# Mutating a minibinder against dynein light chain roadblock

The target was dynein light chain roadblock from Entelegynae.

Target sequence: MDPTVNEAEEIYQRLVRKKSVLGVMVFNENGIRTSMDNATTTEMANALVPLNDLARKTVRDLDPDNDLLFFRIRTSKNEMMIGVDEGYLYIVIQDARFIRTQHMPK

Starting minibinder: MSLIDILREKAKKLFGPDAVADLFRKDGSVVEIEPDGTKFYDNAEEFIAWFPDNDDLKEFLDFMKKN

Backbone model:
Amino acid sequence: MDPTVNEAEEIYQRLVRKKSVLGVMVFNENGIRTSMDNATTTEMANALVPLNDLARKTVRDLDPDNDLLFFRIRTSKNEMMIGVDEGYLYIVIQDARFIRTQHMPK
Amino acid sequence: MSLIDILREKAKKLFGPDAVADLFRKDGSVVEIEPDGTKFYDNAEEFIAWFPDNDDLKEFLDFMKKN
């Protein structure tokens, strides 16, 4: 068994167990591991992957010596995070209510 | 129209008029694209500390840094 597959599954399980996490998608060499139905998974990937590409271009345009680490979309309902790393794609969706209880430092 | 403007409009179209895009950069900084403006933060840790109860975000960031 490929150690990379085991690592991705462990990360997936850890994320899915978090109380704030509404959905997780992990793409690796063996396919897609998702906690969401197929329609939702496809919709999120089709929206977020092209946005990640645009985000990377934006970062490089602002500063050619920099690059995108990951990107996040926040709305009043949820927070969606996407990371792309050498043939792996990670999308995590979590409940925005966990973020709204935070206080801004001065 | 700038790439920031394009990203802002696409985010709003796909996810609603209140959508905010946070671009976490490898140098540790963040570009935050809001519906009505753009903010620059020099240190993602300060940005994350601004949301200190987001343990799931910290775990994800640690994973991305490791991999």
């Amino acid at each position: 068994m490929d150690p990379t597959v085991n690592e991705a599954e462990e990360i997936y399980q850890r994320l899915v167990r978090k109380k704030s996490v509404l959905g997780v998608m992990v793409f690796n060499e063996n396919g897609i591991r998702t906690s969401m139905d197929n329609a939702t998974t496809t919709e999120m990937a089709n929206a977020l992957v092209p946005l990640n590409d645009l985000a990377r271009k934006t970062v490089r345009d602002l500063d050619p010596d920099n690059d995108l680490l990951f990107f996040r979309i926040r709305t009043s309902k949820n927070e969606m995070m996407i990371g792309v790393d050498e043939g792996y794609l990670y999308i995590v969706i979590q409940d925005a209510r966990f973020i709204r209880t935070q206080h801004m430092p001065k | 129209m700038s790439l920031i403007d394009i990203l802002r409009e696409k985010a709003k179209k796909l996810f609603g008029p209140d959508a905010v895009a946070d671009l976490f950069r490898k140098d540790g900084s963040v570009v935050e694209i809001e519906p009505d403006g753009t903010k620059f933060y020099d240190n993602a840790e300060e940005f994350i500390a601004w949301f200190p109860d987001n343990d799931d975000l910290k775990e994800f960031l640690d994973f991305m840094k490791k991999n």

All structures and binding effects described here were computed rather than measured, and only experiments could confirm them.

## L7A

The predicted affinity conferred by L7A roughly equalled that of the template, meaning the best design so far, here the starting sequence. Leu7, in the binder's first helix, lay against target Leu54 and Ala55. Alanine reached only Leu54, and binder Leu14 and Phe15 also lost some contact. The full bulk of leucine seemed dispensable, but removing it brought no advantage, so the template was kept.

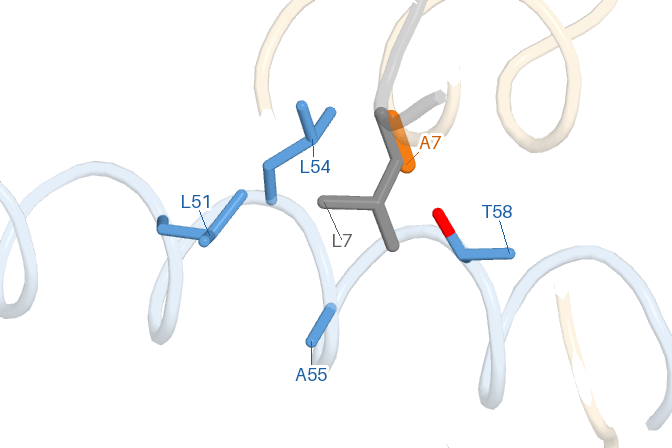
L7A beside target Leu51, Leu54, Ala55 and Thr58, with the old side chain gray, the new one orange and the target's residues blue. Dashes in these pictures mark polar contacts in a single prediction; the text counts only contacts that most of the models share.

## D22T

The modelled affinity of the D22T mutant, set against the template, came out about even. Asp22, in the binder's first strand, formed salt bridges with target Arg72 and Arg74. Neutral threonine exchanged these for a hydrogen bond to Arg72 while preserving the backbone pairing with that residue. The pairing may have mattered more than the charge. Asp22 stayed.

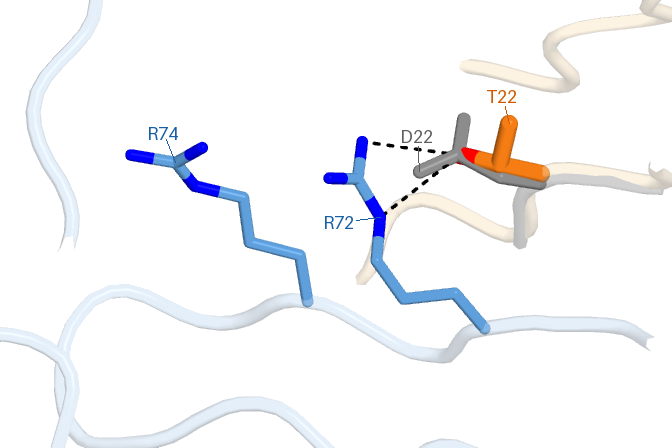
D22T with target Arg72 and Arg74.

## I4L and F24M

The I4L/F24M mutant was predicted to bind much like the template, and was set aside. Binder Leu4 kept isoleucine's contact with target Leu62 and also reached Thr58. In the binder's first strand, Met24 retained the backbone hydrogen bonds to target Leu69 and Phe70 and still leaned on Phe70, but lost the old ring's contact with Arg72. These hydrophobic swaps could have been individually neutral or could have offset each other.

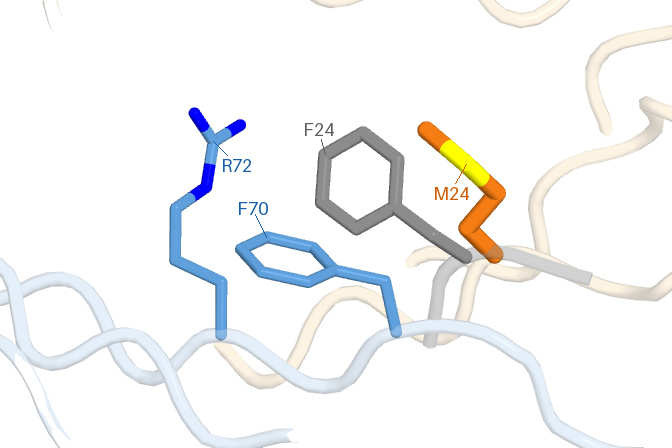
F24M with target Phe70 and Arg72.

## M64Q

With M64Q, binding was expected to be essentially untouched. Met64, in the binder's third helix, only grazed target Asp85 and Tyr90. Glutamine made a hydrogen bond to the backbone of target Val84, and binder Phe63 gained contact with target Asp85. A polar group must give up water to form such a bond, which may explain the lack of benefit. The mutation was not kept.

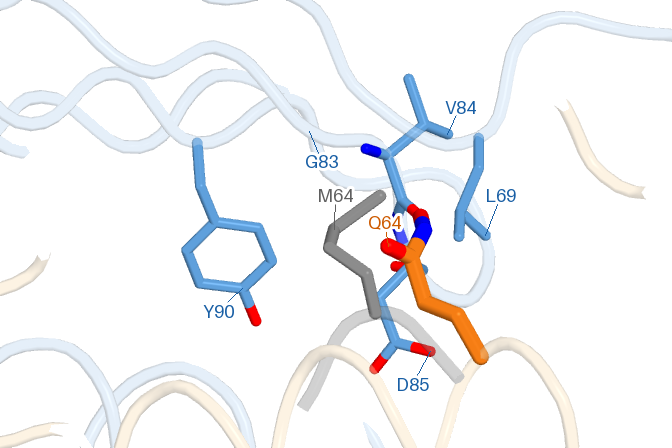
M64Q with target Leu69, Gly83, Val84, Asp85 and Tyr90.

## L3F and L61F

The computed affinity conferred by L3F with L61F approximately matched the template's. Binder Leu3 rested against target Lys57, Thr58 and Asp61, and phenylalanine extended this patch to Leu54. Binder Leu61 had no consistent partner, whereas Phe61 met target Phe70. Further contacts appeared elsewhere, yet the added contact did not translate into a better prediction, and neither mutation was retained.

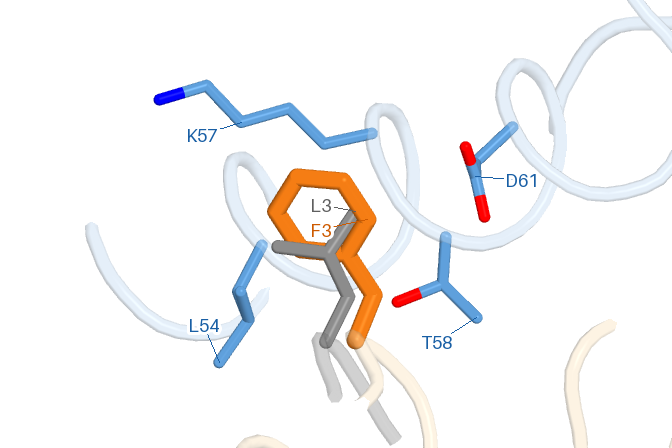
L3F with target Leu54, Lys57, Thr58 and Asp61.

## F15I

Set against the template, the F15I mutant came out about level in predicted affinity. Phe15, in the binder's first helix, sat among target Ala47, Leu48, Leu51, Ile73 and Met80. The smaller isoleucine reached only Leu51 and Ile73. New contacts elsewhere, including binder Ala19 against target Ile73, may have compensated. The template kept Phe15.

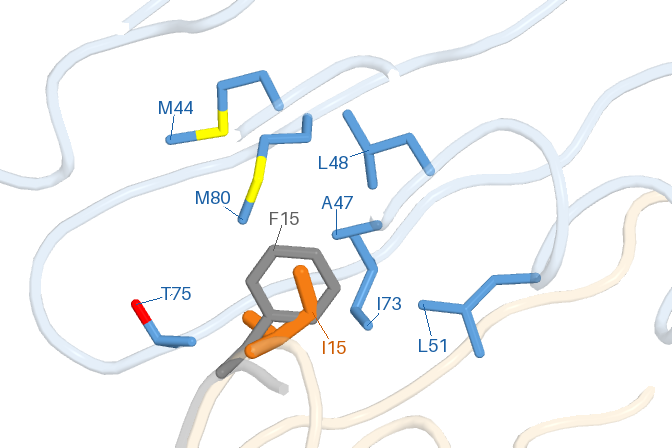
F15I among target residues including Ala47, Leu48, Leu51, Ile73 and Met80.

## F63K

The F63K mutant was hardly different from the template in modelled binding. Phe63, in the binder's third helix, touched target Ile11. Lysine, whose charge sits at the end of a hydrocarbon stem, preserved that contact and added a salt bridge to target Glu7. The site apparently accepted either chemistry, and the mutation was not carried forward.

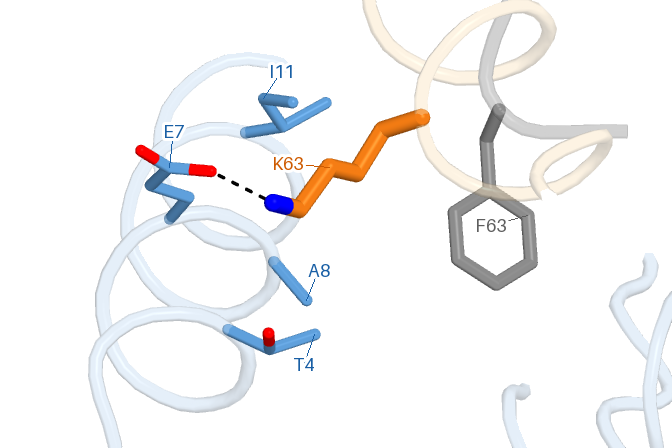
F63K with target Thr4, Glu7, Ala8 and Ile11, the old binder superimposed on the new pose.

## L23Y

With L23Y, binding was predicted to be severely compromised. Leu23 projected from the binder's first strand into a largely hydrophobic site formed by target Ala55, Thr58, Val59 and Leu68. The mutant could not be placed reliably on the target, so its contacts were unknown. Plausibly the site had no room for a rigid ring tipped with a polar hydroxyl. Leucine stayed.

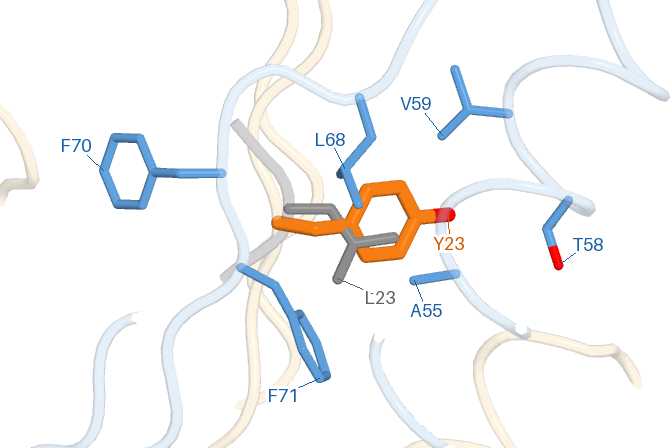
L23Y with target Ala55, Thr58, Val59, Leu68, Phe70 and Phe71.

## F24Q and R25L

The affinity predicted for F24Q with R25L was on a par with the template's. Binder Gln24 maintained the backbone bonds to target Leu69 and Phe70 and lay against both, although it no longer reached Arg72. Binder Leu25 touched target Val59 and Asn66, as arginine had. Strand pairing runs through main-chain atoms, which may explain this tolerance. The template was unchanged.

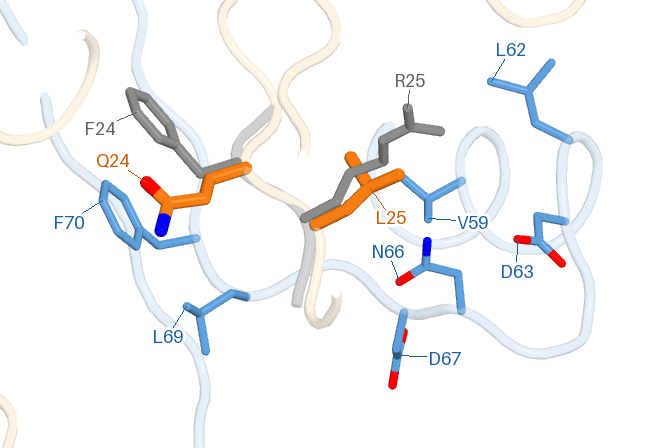
F24Q and R25L with target residues including Val59, Asn66, Leu69 and Phe70.

## D18S

The computed affinity of the D18S mutant came out about even with that of the template. From a binder loop, Asp18 touched target Thr75 and hydrogen-bonded to the backbone and side chain of Ser76. The shorter serine merely brushed target Arg74 and Ser76, suggesting that those bonds had offered little over bonds to water. Asp18 remained in the template.

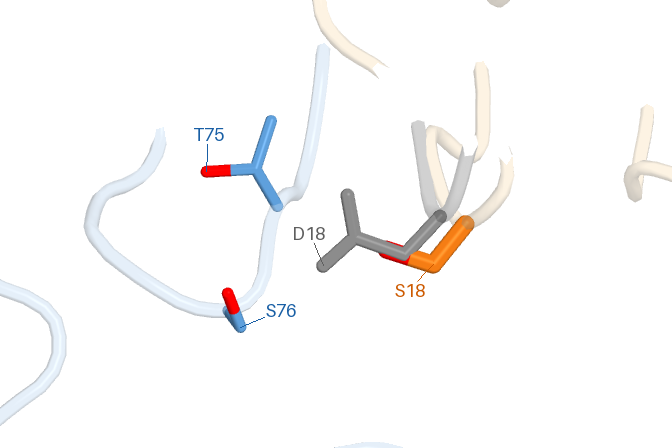
D18S with target Thr75 and Ser76.

## D56W and M64D

The D56W/M64D mutant was predicted to bind about as well as the template. In the binder's third helix, Asp56 touched target Lys18, while tryptophan also reached Leu15, Met81 and Gln94, hydrogen-bonding to the last. Binder Asp64 replaced a loosely engaged methionine and put a charge against hydrophobic target Leu69. A gain at one site might have masked a cost at the other, but neither mutation was tried alone. Both were dropped.

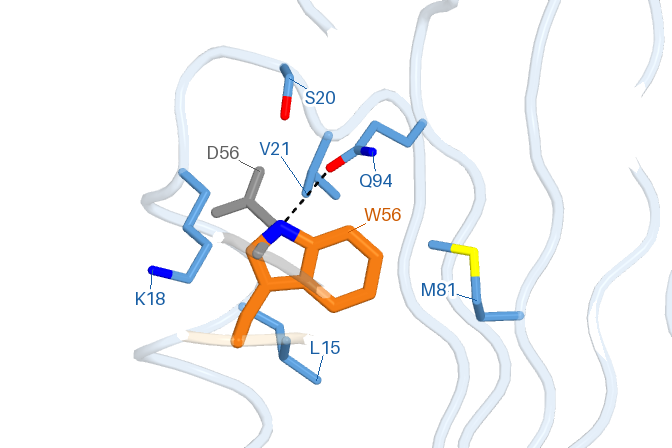
D56W with target Leu15, Lys18, Ser20, Val21, Met81 and Gln94.

## F40W

F40W was expected to leave binding much as it was. Phe40, in the binder's third strand, made only glancing contact with target Leu62. Tryptophan lay along target His103, Met104 and Pro105, with a backbone hydrogen bond to His103. The pose shifted, and binder Ile4 and Phe15 traded some partners for others, so the interface seemed rearranged without net gain. The mutation was not adopted.

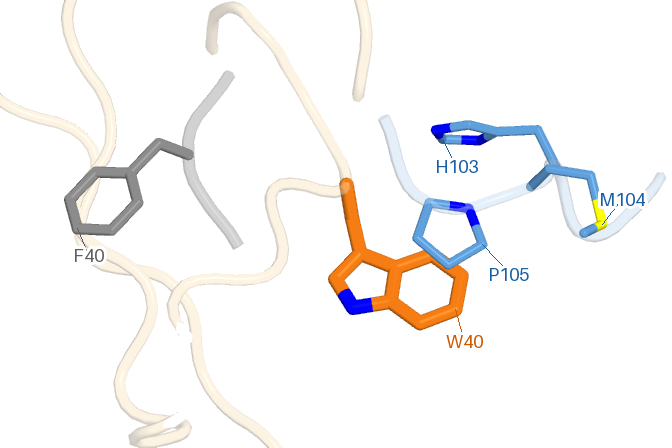
F40W with target His103, Met104 and Pro105, the old binder superimposed on the new pose.

## L61Y

The predicted affinity conferred by L61Y exceeded that of the template. Where leucine had made no lasting contact, Tyr61 reached from the binder's third helix to target Leu69 and Phe70. Binder Phe51 also gained target Arg74, and binder Asp56 hydrogen-bonded to target Gln94, although binder Phe15 and Leu23 lost some contacts.

Covering this hydrophobic strand surface may have helped. However, Phe61 had given no gain alongside L3F, so tyrosine's hydroxyl or extra reach may have mattered, unless L3F had hidden a benefit. The L61Y mutant became the template.

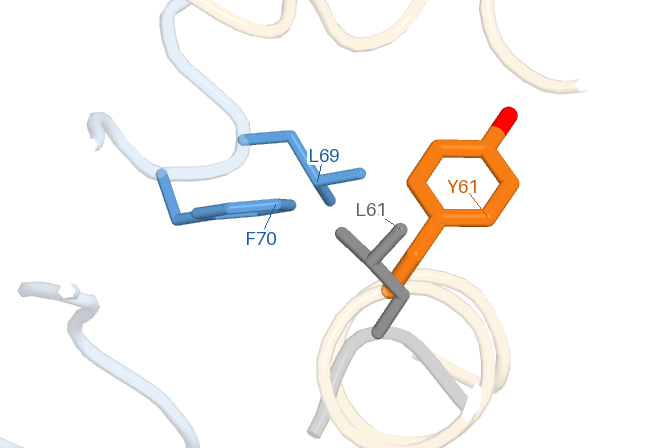
L61Y with target Leu69 and Phe70.

## F24L

The modelled affinity of the F24L mutant, set against the new template, came out behind. Binder Leu24 kept the backbone bonds to target Leu69 and Phe70 and touched both, where phenylalanine had leaned only on Phe70. Other contacts came and went, with binder Lys26 losing target Leu69 and binder Phe51 losing target Arg74.

Methionine and glutamine had been tolerated here in double mutants of the earlier template, so a simple need for an aromatic ring did not fit. Leucine's branched shape or the presence of binder Tyr61 might have been responsible. Phe24 was retained.

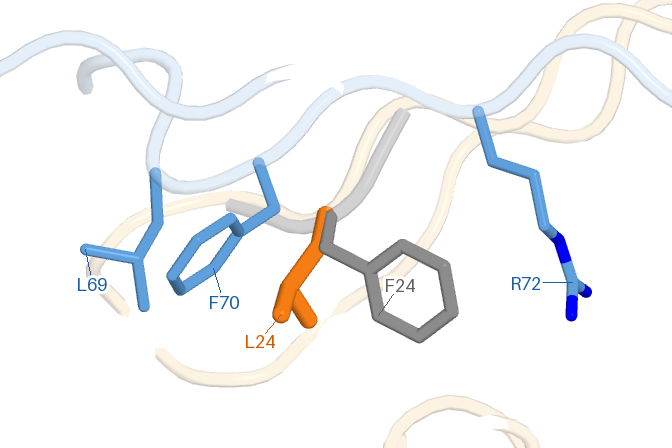
F24L with target Leu69, Phe70 and Arg72.

## F47W

The F47W mutant was predicted to be a weaker binder than the template, and was discarded. Phe47, in the binder's second helix, only skimmed target Arg72 and Arg74, and tryptophan was similarly marginal against Arg72. The contacts did not explain the loss, though the larger ring may have fitted poorly within the binder itself.

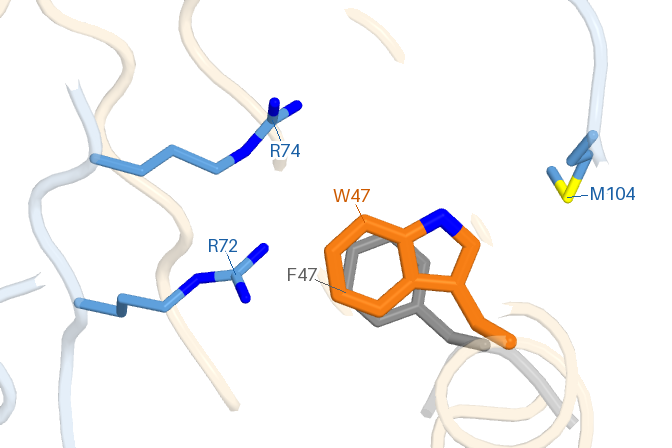
F47W with target Arg72, Arg74 and Met104.

## L7T and W50L

With L7T and W50L together, binding was expected to improve. In this template, binder Leu7 touched target Leu51, Leu54 and Ala55. Threonine kept Leu54 and hydrogen-bonded to Thr58, a plausible match for a helix face mixing hydrocarbon and hydroxyl groups. Binder position 50 had no persistent target contact with either side chain in this comparison.

Hydrogen bonds also appeared from the backbone of binder Leu3 to target Thr58, and from binder Asn54 to target Gln94. Since W50L could have acted indirectly, neither mutation could be credited alone. Both joined L61Y in the template.

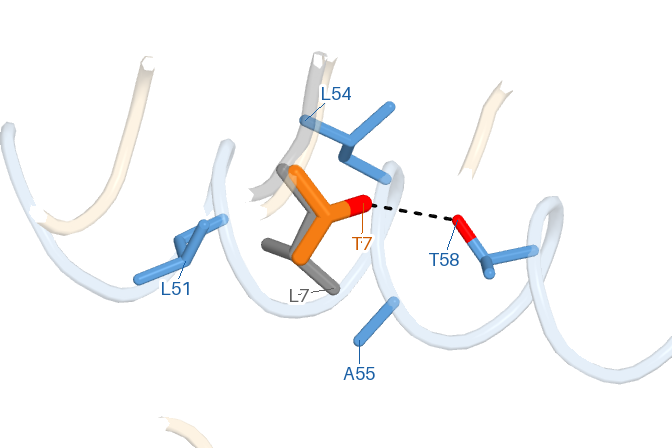
L7T with target Leu51, Leu54, Ala55 and Thr58.

## D56V

The computed affinity conferred by D56V surpassed the template's. Binder Asp56 had formed a salt bridge with target Lys18 and hydrogen bonds to Ser20 and Gln94. Valine gave these up and nestled against Lys18, Val21 and Gln94, while binder Asp55 gained contact with target Lys18.

Burying a carboxylate is costly even when it finds partners, so a compact hydrophobic group may have suited this site better. Bulky tryptophan had brought no gain here, although it came with M64D. D56V was carried forward.

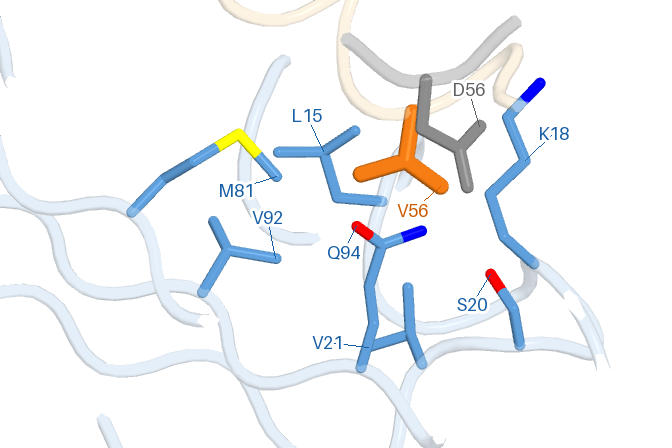
D56V among target residues including Lys18, Ser20, Val21 and Gln94.

## K65G

The predicted affinity of the K65G mutant came out about even with the template's. Lys65, in the binder's third helix, scarcely reached target Leu69, and the same held for glycine. Binder Asn67 lost its contact with target Asp85. Position 65 appeared peripheral, and lysine was kept.

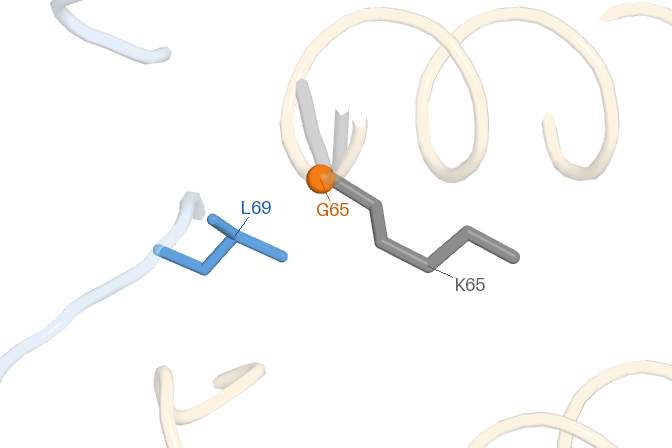
K65G with target Leu69.

## L7T, W50L, D56V and L61Y combined

The best-ranked design carried L7T, W50L, D56V and L61Y. It was predicted to bind far better than the starting minibinder, and its interface was modelled with confidence.

Final sequence: MSLIDITREKAKKLFGPDAVADLFRKDGSVVEIEPDGTKFYDNAEEFIALFPDNDVLKEFYDFMKKN

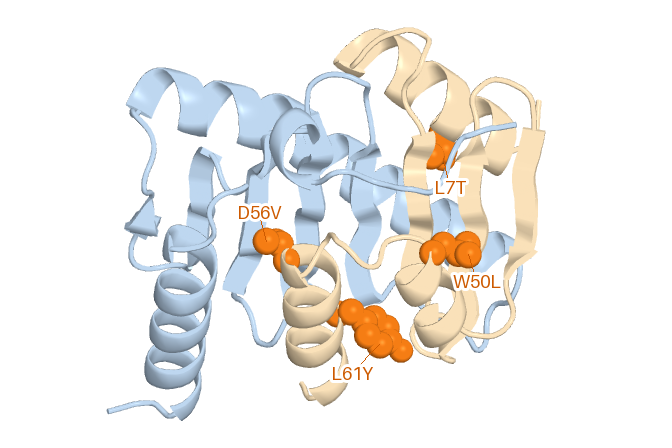
The whole final complex, with the target pale blue, the binder pale orange and the side chains that differ from the start shown as orange spheres.

## What the predictions favored for this target

The predictions favored a binder strand paired through the backbones of Val20, Asp22 and Phe24 with target Arg74, Arg72, Phe70 and Leu69, and a leucine at binder position 23 filling the adjacent hydrophobic site. The binder's first helix presented mostly hydrophobic side chains to the target helix spanning Ala47 to Leu62. There, a small hydroxyl-bearing threonine at binder position 7 was favored in combination with Leu50.

On the binder's third helix, the preferences were compact, nonpolar valine at 56, facing target Val21, and tyrosine at 61, covering target Leu69 and Phe70. Binder Phe60, never mutated, lay across target Phe70, Met81, Ile82, Tyr90 and Val92.

The predictions argued against tyrosine at binder position 23 above all, and against leucine at 24 and tryptophan at 47 in the Tyr61 template. New polar bonds from binder positions 63 and 64 brought no predicted advantage.